Fitting a nanobody to the quinol monooxygenase YgiN

How does a protein grip a surface that is both oily and charged? Our site on YgiN, a quinol monooxygenase from Actinomycetes, posed that problem. Its helices, strands and loops placed methionines and other hydrophobic side chains near acids and amides. Covering the hydrophobic groups is generally favorable, but stripping water from the polar ones is costly unless the binder supplies new partners.

The target sequence was: MPEVNVVAVIKAREGKGDELATALTGLANATHGEGGCIHYSLHRGLQDADTFVTVEKWGSQQDLEGHMAAPHMQAAISQFQSLLAGAPTIIPLGAISLDDAEKGIF

The starting nanobody was: QVQLQESGGGLVQPGGSLRLSCAASGDVSSILVMGWYRQSPGKQRELVATIARSGRTYHVYSVKGRFTISRENAKNAWYLQMNSLKPEDTGVYYCHAQIGRFEESWGQGTQVTVSS

Structure prediction before any mutation:
């Protein structure tokens, strides 16, 4: 079963950037405990401090679906309602093979 | 938009069983995860069980082995089979749908009362 990469772009409501950063950090730390999570990194925009991006790799589509059902993910849904400016942009991705396996993968 | 309607609650004696049902309507294909929550008197609403689109389930420790979440795709329906009920299971049970990574919809709740 193929690995699934995901990029999620998450925007904070005005004035909620630091609070969202804290909440996303907690979610990321919990997510690292999932057996299906190969990579999950969190980034904050250098030009827009209210923009956050997760870069994710999951062992399979089923592992990504399991992440959505995990207790820490379920808890995050209600926690984030007052923090987000809107629905995140979620982009599932398949990797394209590159010559340099170290620089071409994450 | 997803609408959820619970049914199947009621009064039952300790050791008894109930089966809760949740019917979904609207944009049901958008549902990523279905769950059951409960709220006991004087407590916060708490997660009971979830089922992912893949069929993977999770049950909190206090109900594991006694409660089973399941689904019937043909009817857009989800269930919570509750066996060996205890007075501590008394509360309002809510059906919950995750419809986006951080978007959700709730049912109105159904009362479960376990008492002699």
């Amino acid at each position: 079963m193929p690995e699934v990469n995901v990029v999620a772009v998450i925007k904070a409501r005005e004035g909620k950037g630091d609070e969202l950063a804290t909440a996303l950090t907690g979610l990321a730390n919990a997510t690292h405990g999932e057996g299906g999570c190969i990579h999950y990194s969190l980034h904050r925009g250098l030009q827009d401090a209210d923009t956050f991006v997760t870069v994710e790799k999951w062992g399979s589509q089923q592992d990504l679906e399991g992440h959505m059902a995990a207790p820490h993910m379920q808890a995050a849904i209600s926690q984030f309602q007052s923090l987000l400016a809107g629905a995140p942009t979620i982009i599932p991705l398949g990797a394209i093979s590159l010559d340099d396996a170290e620089k071409g993968i994450f | 938009q997803v609408q959820l309607q619970e049914s199947g609650g009621g009064l039952v004696q300790p050791g008894g069983s109930l089966r809760l049902s949740c019917a979904a309507s609207g944009d049901v294909s958008s549902i990523l995860v279905m769950g059951w929550y409960r709220q006991s008197p004087g407590k916060q609403r708490e997660l009971v069980a979830t089922i992912a689109r893949s069929g993977r389930t999770y049950h909190v420790y206090s109900v594991k082995g006694r409660f089973t979440i399941s689904r019937e795709n043909a009817k857009n329906a989800w269930y919570l089979q509750m066996n060996s009920l205890k007075p501590e299971d008394t509360g309002v049970y809510y059906c919950h749908a995750q419809i986006g990574r951080f978007e959700e919809s709730w049912g109105q709740g159904t009362q479960v009362t376990v008492s002699s």

The structures here were modeled, so every effect on binding is a prediction, not a measurement. Numbering runs sequentially along each chain, without an antibody scheme, and every substitution was in the nanobody.

At the outset, the nanobody's CDR2 loop lay along the target helix carrying D63, E65 and A69. Its CDR3 loop reached target E56 and a hydrophobic patch that included M73, I77 and F80. Each variant was compared with the current lead, initially this starting design.

We begin with E103W in CDR3, which probably made a far worse binder. The glutamate had only grazed target I77 and A87, and with tryptophan the nanobody could not be placed reliably. Those faint contacts did not explain so large an effect. The starting design stayed.

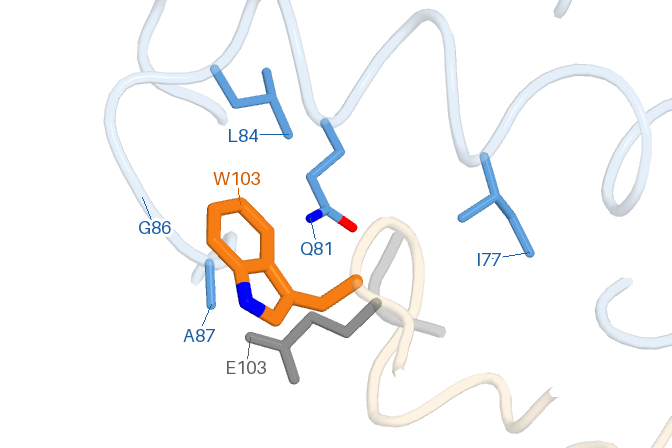
E103W near target I77, Q81, L84 and A87, with the old side chain in gray, the new one in orange and target residues in blue. These views use one predicted model apiece and draw its polar contacts as dashes; the discussion ignores those that don't recur across predictions.

Applied to the starting design, Q98M in CDR3 was predicted to favor binding. Glutamine had hydrogen-bonded to target Q74 and rested against I77. Methionine gave up that bond, kept I77 and reached target M68 and M73. Elsewhere, binder A52 met target E65, and binder F102 met target A76. A flexible, nonpolar side chain apparently suited this patch better than an amide did. This variant became the current lead.

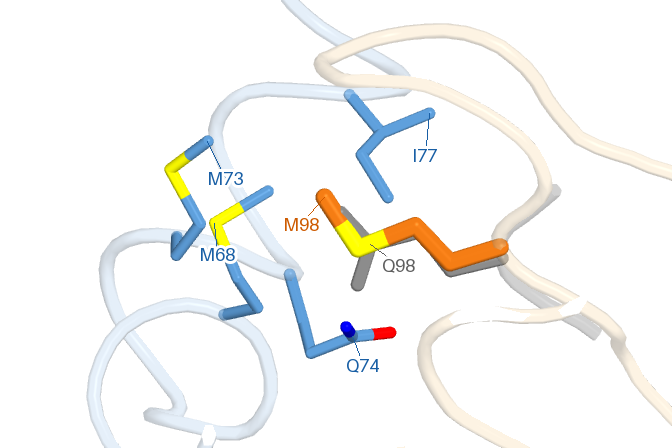
Q98M with target M68, M73, Q74 and I77.

The A52H substitution in CDR2 hurt predicted binding severely. Alanine had sat against target E65, whereas the histidine variant yielded no dependable model of the complex. A plausible reading is that a ring could not fit where a methyl group had met the helix. Alanine was retained.

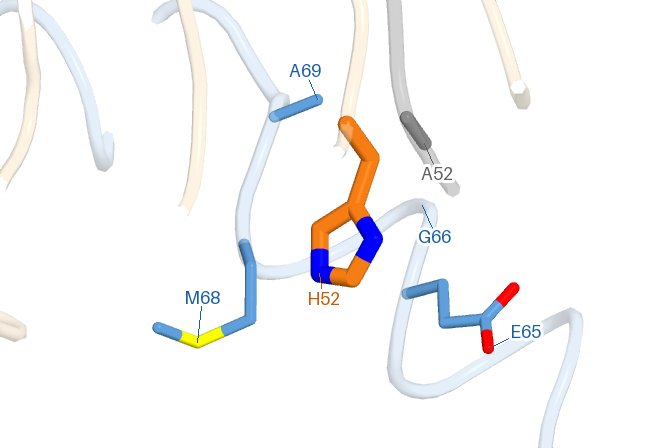
A52H with target E65, G66, M68 and A69.

Next came T50I, also in CDR2, and probably a much poorer binder. Threonine had hydrogen-bonded to the backbone of target A69 and touched Q74. With isoleucine, no convincing arrangement emerged. Both side chains branch close to the backbone, but isoleucine is larger and has no hydroxyl, and either difference could have mattered. The lead was unchanged.

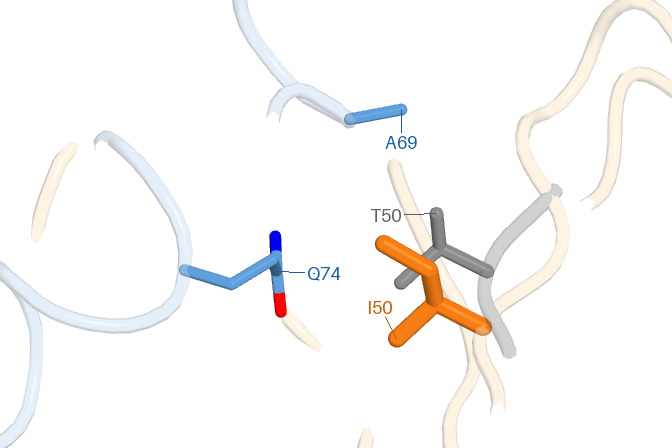
T50I with target A69 and Q74.

Applied to the current lead, which carried M98, E103W favored binding in the prediction. Glutamate had rested against target A87, and tryptophan only brushed it, so direct contact hardly explained the gain. Around it, binder F102 picked up target G86 and A87 while losing L27 and M73. Binder M98 also lost target M73, and binder T50 settled against target A69. The benefit may have come from this reseating.

Notice that the same substitution had fared very badly with glutamine at binder position 98, so its effect depended on the surrounding sequence. The variant with both Q98M and E103W became the current lead.

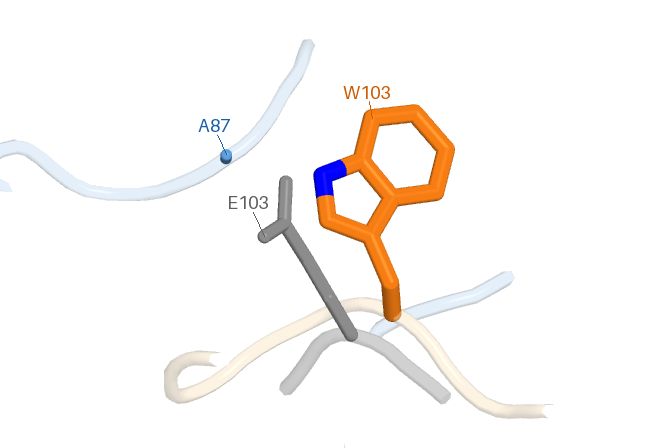
E103W with target A87.

The G100S substitution in CDR3 greatly weakened modeled binding. Glycine had made no consistent contact with the target, yet the serine variant had no trustworthy bound structure. Glycine permits backbone angles that other residues resist, so it may have let the loop present its neighbors to the target. The lead kept it.

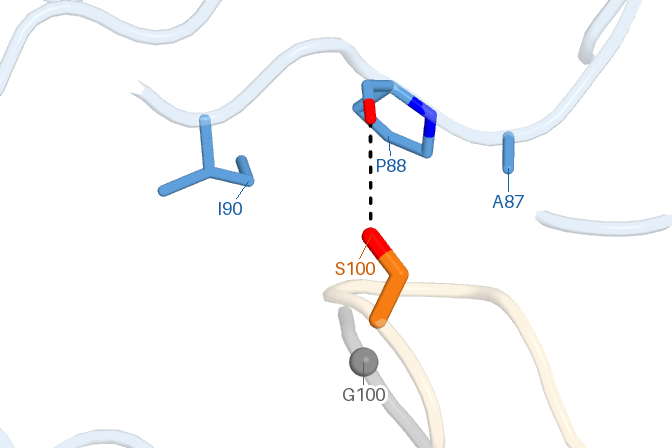
G100S with target A87, P88 and I90.

One residue along, R101Y was probably a neutral change. Arginine had formed a salt bridge with target E56 while lying against M68, M73 and I90. Tyrosine kept M68 and I90 but lost M73 and the bridge. This suggested that the charge pair was dispensable when an aromatic ring could cover part of the same hydrophobic surface. With no clear gain, arginine stayed.

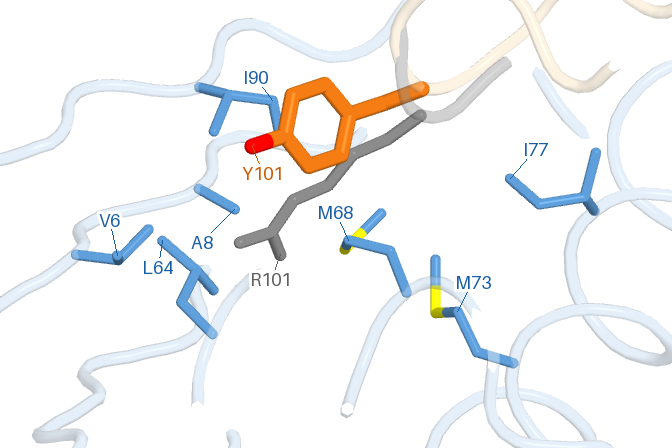
R101Y with target residues including L64, M68, M73 and I90.

In the current lead, F102N in CDR3 was predicted to disfavor binding. Phenylalanine had nestled among target F80, L84, G86, A87 and P88, with its backbone hydrogen-bonded to Q81. Asparagine retained only A87 and P88, and binder E104 lost touch with target I77. The small amide presumably could not fill a hydrophobic space that had accommodated a ring. It was not carried forward.

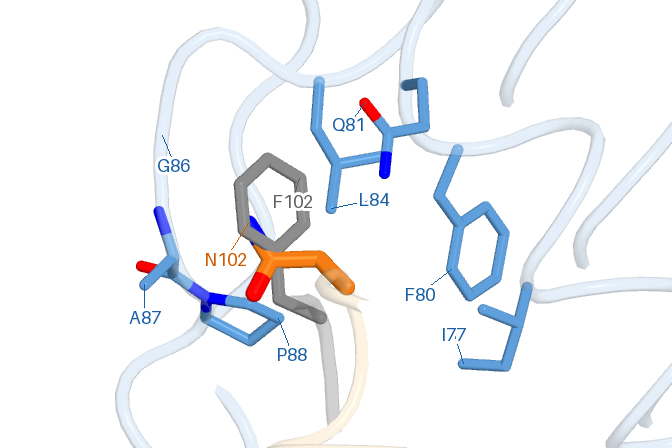
F102N with target residues including F80, Q81, L84, A87 and P88.

The S54P substitution in CDR2 hurt computed binding badly. Serine had contacted target Q62 and E65, with a hydrogen bond from its backbone to E65. The proline variant could not be positioned with any assurance. Proline lacks a backbone amide hydrogen and restricts the chain, so it may have removed that bond, distorted the turn, or both. Serine remained.

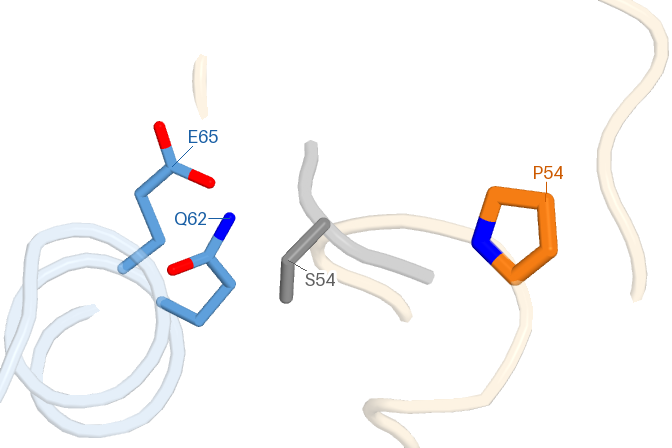
S54P with target Q62 and E65, the variant superimposed on the earlier design's pose.

Back in CDR3, R101E probably gave a far weaker binder. Arginine had paired with target E56 and lain along M68, M73 and I90, but glutamate produced no credible complex. Losing the salt bridge was unlikely to be the whole reason, since tyrosine had been tolerated. More likely, a negative charge was unwelcome near another acid in hydrophobic surroundings. The lead stood.

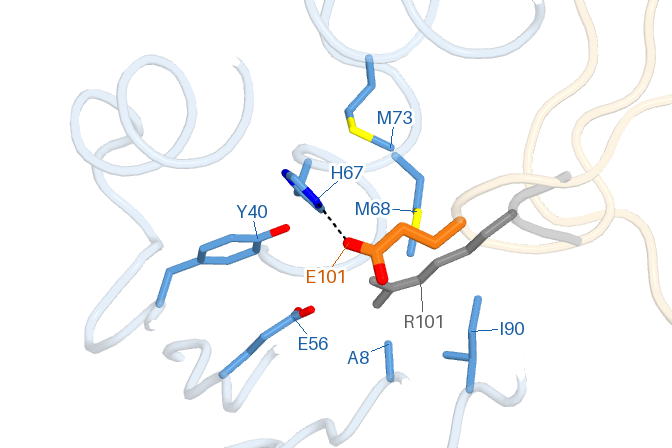
R101E with target residues including E56, M68, M73 and I90.

Applied again, now alongside W103, T50I strongly disfavored predicted binding. In this lead, threonine touched target A69 and Q74 and still bonded to the A69 backbone. Isoleucine once more left the binding arrangement unresolved. The new background had not rescued it, consistent with a local need for a small, hydrogen-bonding side chain, and threonine was kept.

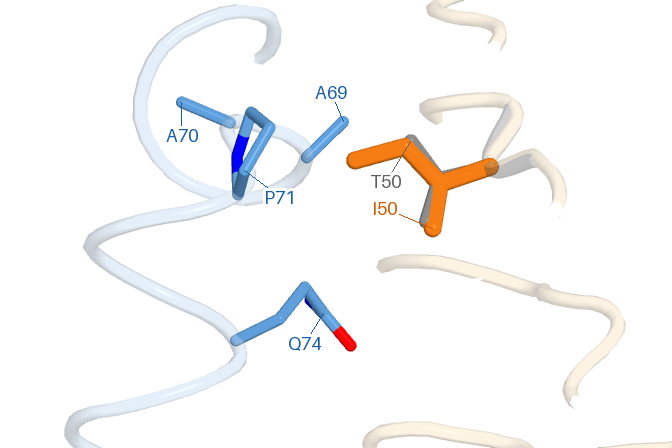
T50I with target A69, A70, P71 and Q74, the variant superimposed on the earlier design's pose.

The R56S substitution in CDR2 was computed to hurt binding greatly. Arginine had made a salt bridge with target D63 and lain over G66, while serine made no lasting contact. Other contacts shifted too: binder S54 gained a hydrogen bond to target E65 but lost Q62, and binder F102 regained target L27 and M73 but lost its bond to Q81. Those gains apparently could not replace arginine's reach and charge. The variant was set aside.

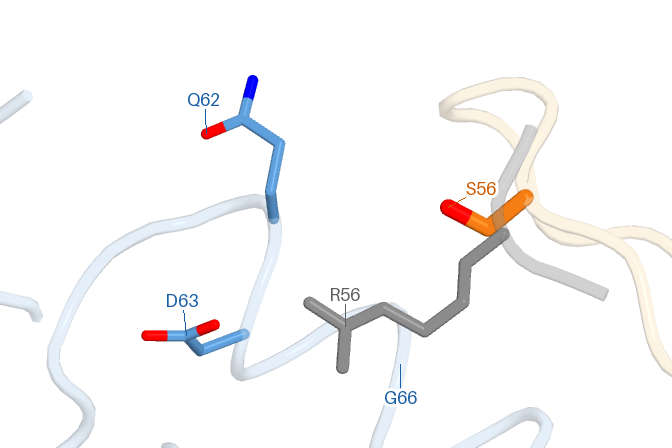
R56S with target Q62, D63 and G66.

In the same loop, R53L was probably a much worse binder. Both side chains merely skimmed target E65, so the local contacts offered little explanation. Farther away, binder Y37 lost a hydrogen bond to target Q74, binder L47 left target P71, and binder T50 lost its packing against target A69, although CDR3 gained some contacts. Perhaps the positive charge had helped orient the nanobody beside the acidic helix. Arginine stayed.

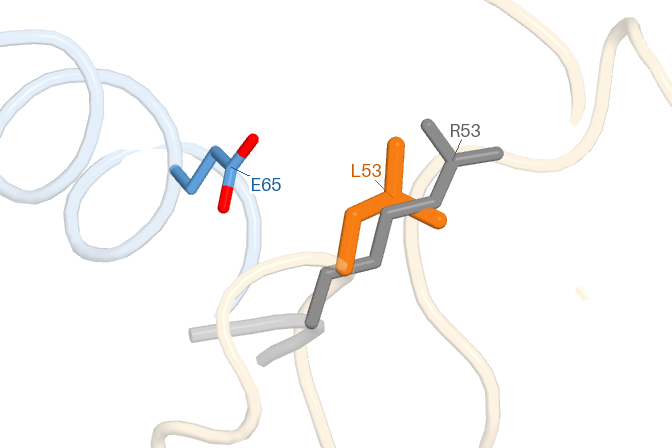
R53L with target E65.

Introduced into the current lead, T50F was predicted to disfavor binding heavily. Where threonine had fitted against target A69 and Q74, phenylalanine gave no reliable placement. Like isoleucine, it added bulk and removed the hydroxyl, so these variants could not separate crowding from loss of the hydrogen bond. The lead was retained.

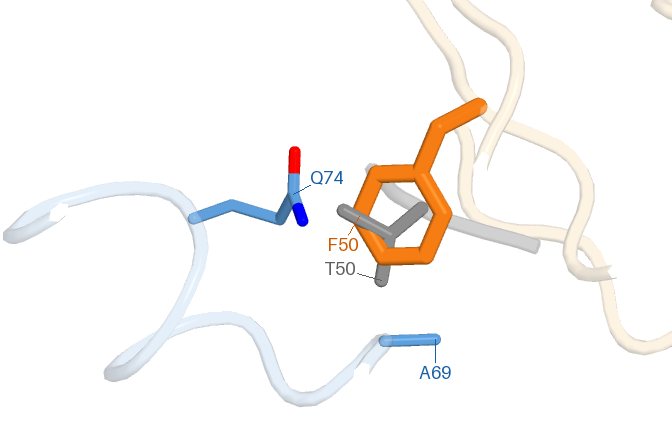
T50F with target A69 and Q74.

The R56Y substitution hurt expected binding by a wide margin. Tyrosine kept the contact with target G66 and added A69, but lost the salt bridge to D63. Among other shifts, binder S54 exchanged its packing against target Q62 and E65 for a hydrogen bond to E65. Since neither serine nor a large aromatic residue could stand in for arginine, the charge pair seemed important here. Arginine again remained.

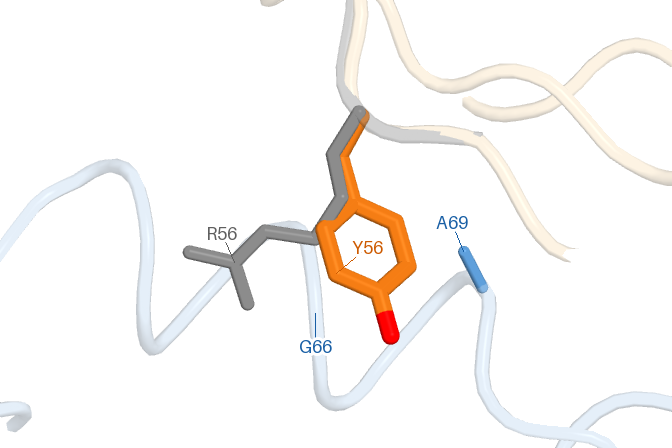
R56Y with target G66 and A69, the old binder superimposed on the new pose.

With I51V in CDR2, the change was probably neutral for binding. Isoleucine and valine each made only glancing contact with target A69, so trimming one carbon presumably left the interface much as it was. The lead kept isoleucine.

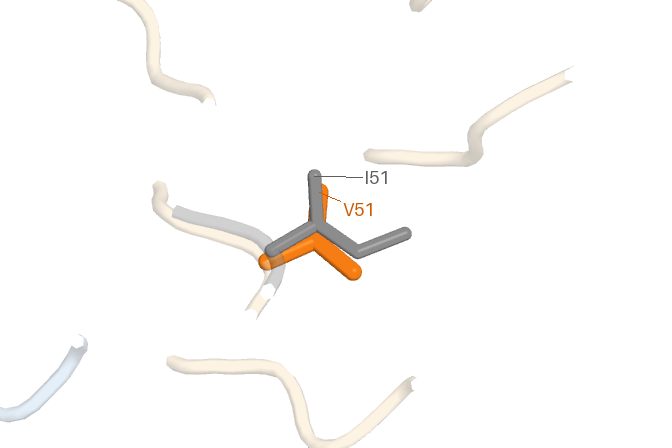
I51V, with no target residue close enough to be drawn.

The best design overall therefore carried Q98M and E103W. It was predicted to bind better than the starting nanobody, with moderate confidence in its modeled interface.

Its sequence was: QVQLQESGGGLVQPGGSLRLSCAASGDVSSILVMGWYRQSPGKQRELVATIARSGRTYHVYSVKGRFTISRENAKNAWYLQMNSLKPEDTGVYYCHAMIGRFWESWGQGTQVTVSS

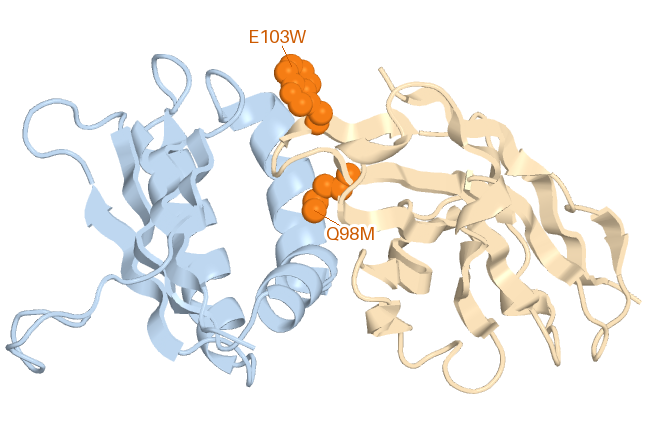
The final complex, with the target in pale blue, the binder in pale orange and the side chains changed by Q98M and E103W as orange spheres.

So what did this target want from a binder? In CDR3, the predictions favored hydrophobic coverage: methionine at 98 against target M68 and I77, and phenylalanine at 102 among target F80, L84 and P88. Binder position 101 accepted arginine or tyrosine against target M68 and I90, and position 100 preferred glycine to serine. Tryptophan at 103 helped only once methionine was present at 98.

In CDR2, the predictions favored a close, largely polar fit: threonine at 50 bonding to the backbone of target A69, small residues at 52 and 54 beside target E65, and arginine at 56 paired with target D63. They also favored keeping binder R53, despite its slight contact. What they discouraged in the nanobody was extra bulk at 50 or 52, proline at 54, loss of positive charge at 53 or 56, an acid at 101 and a small polar residue at 102.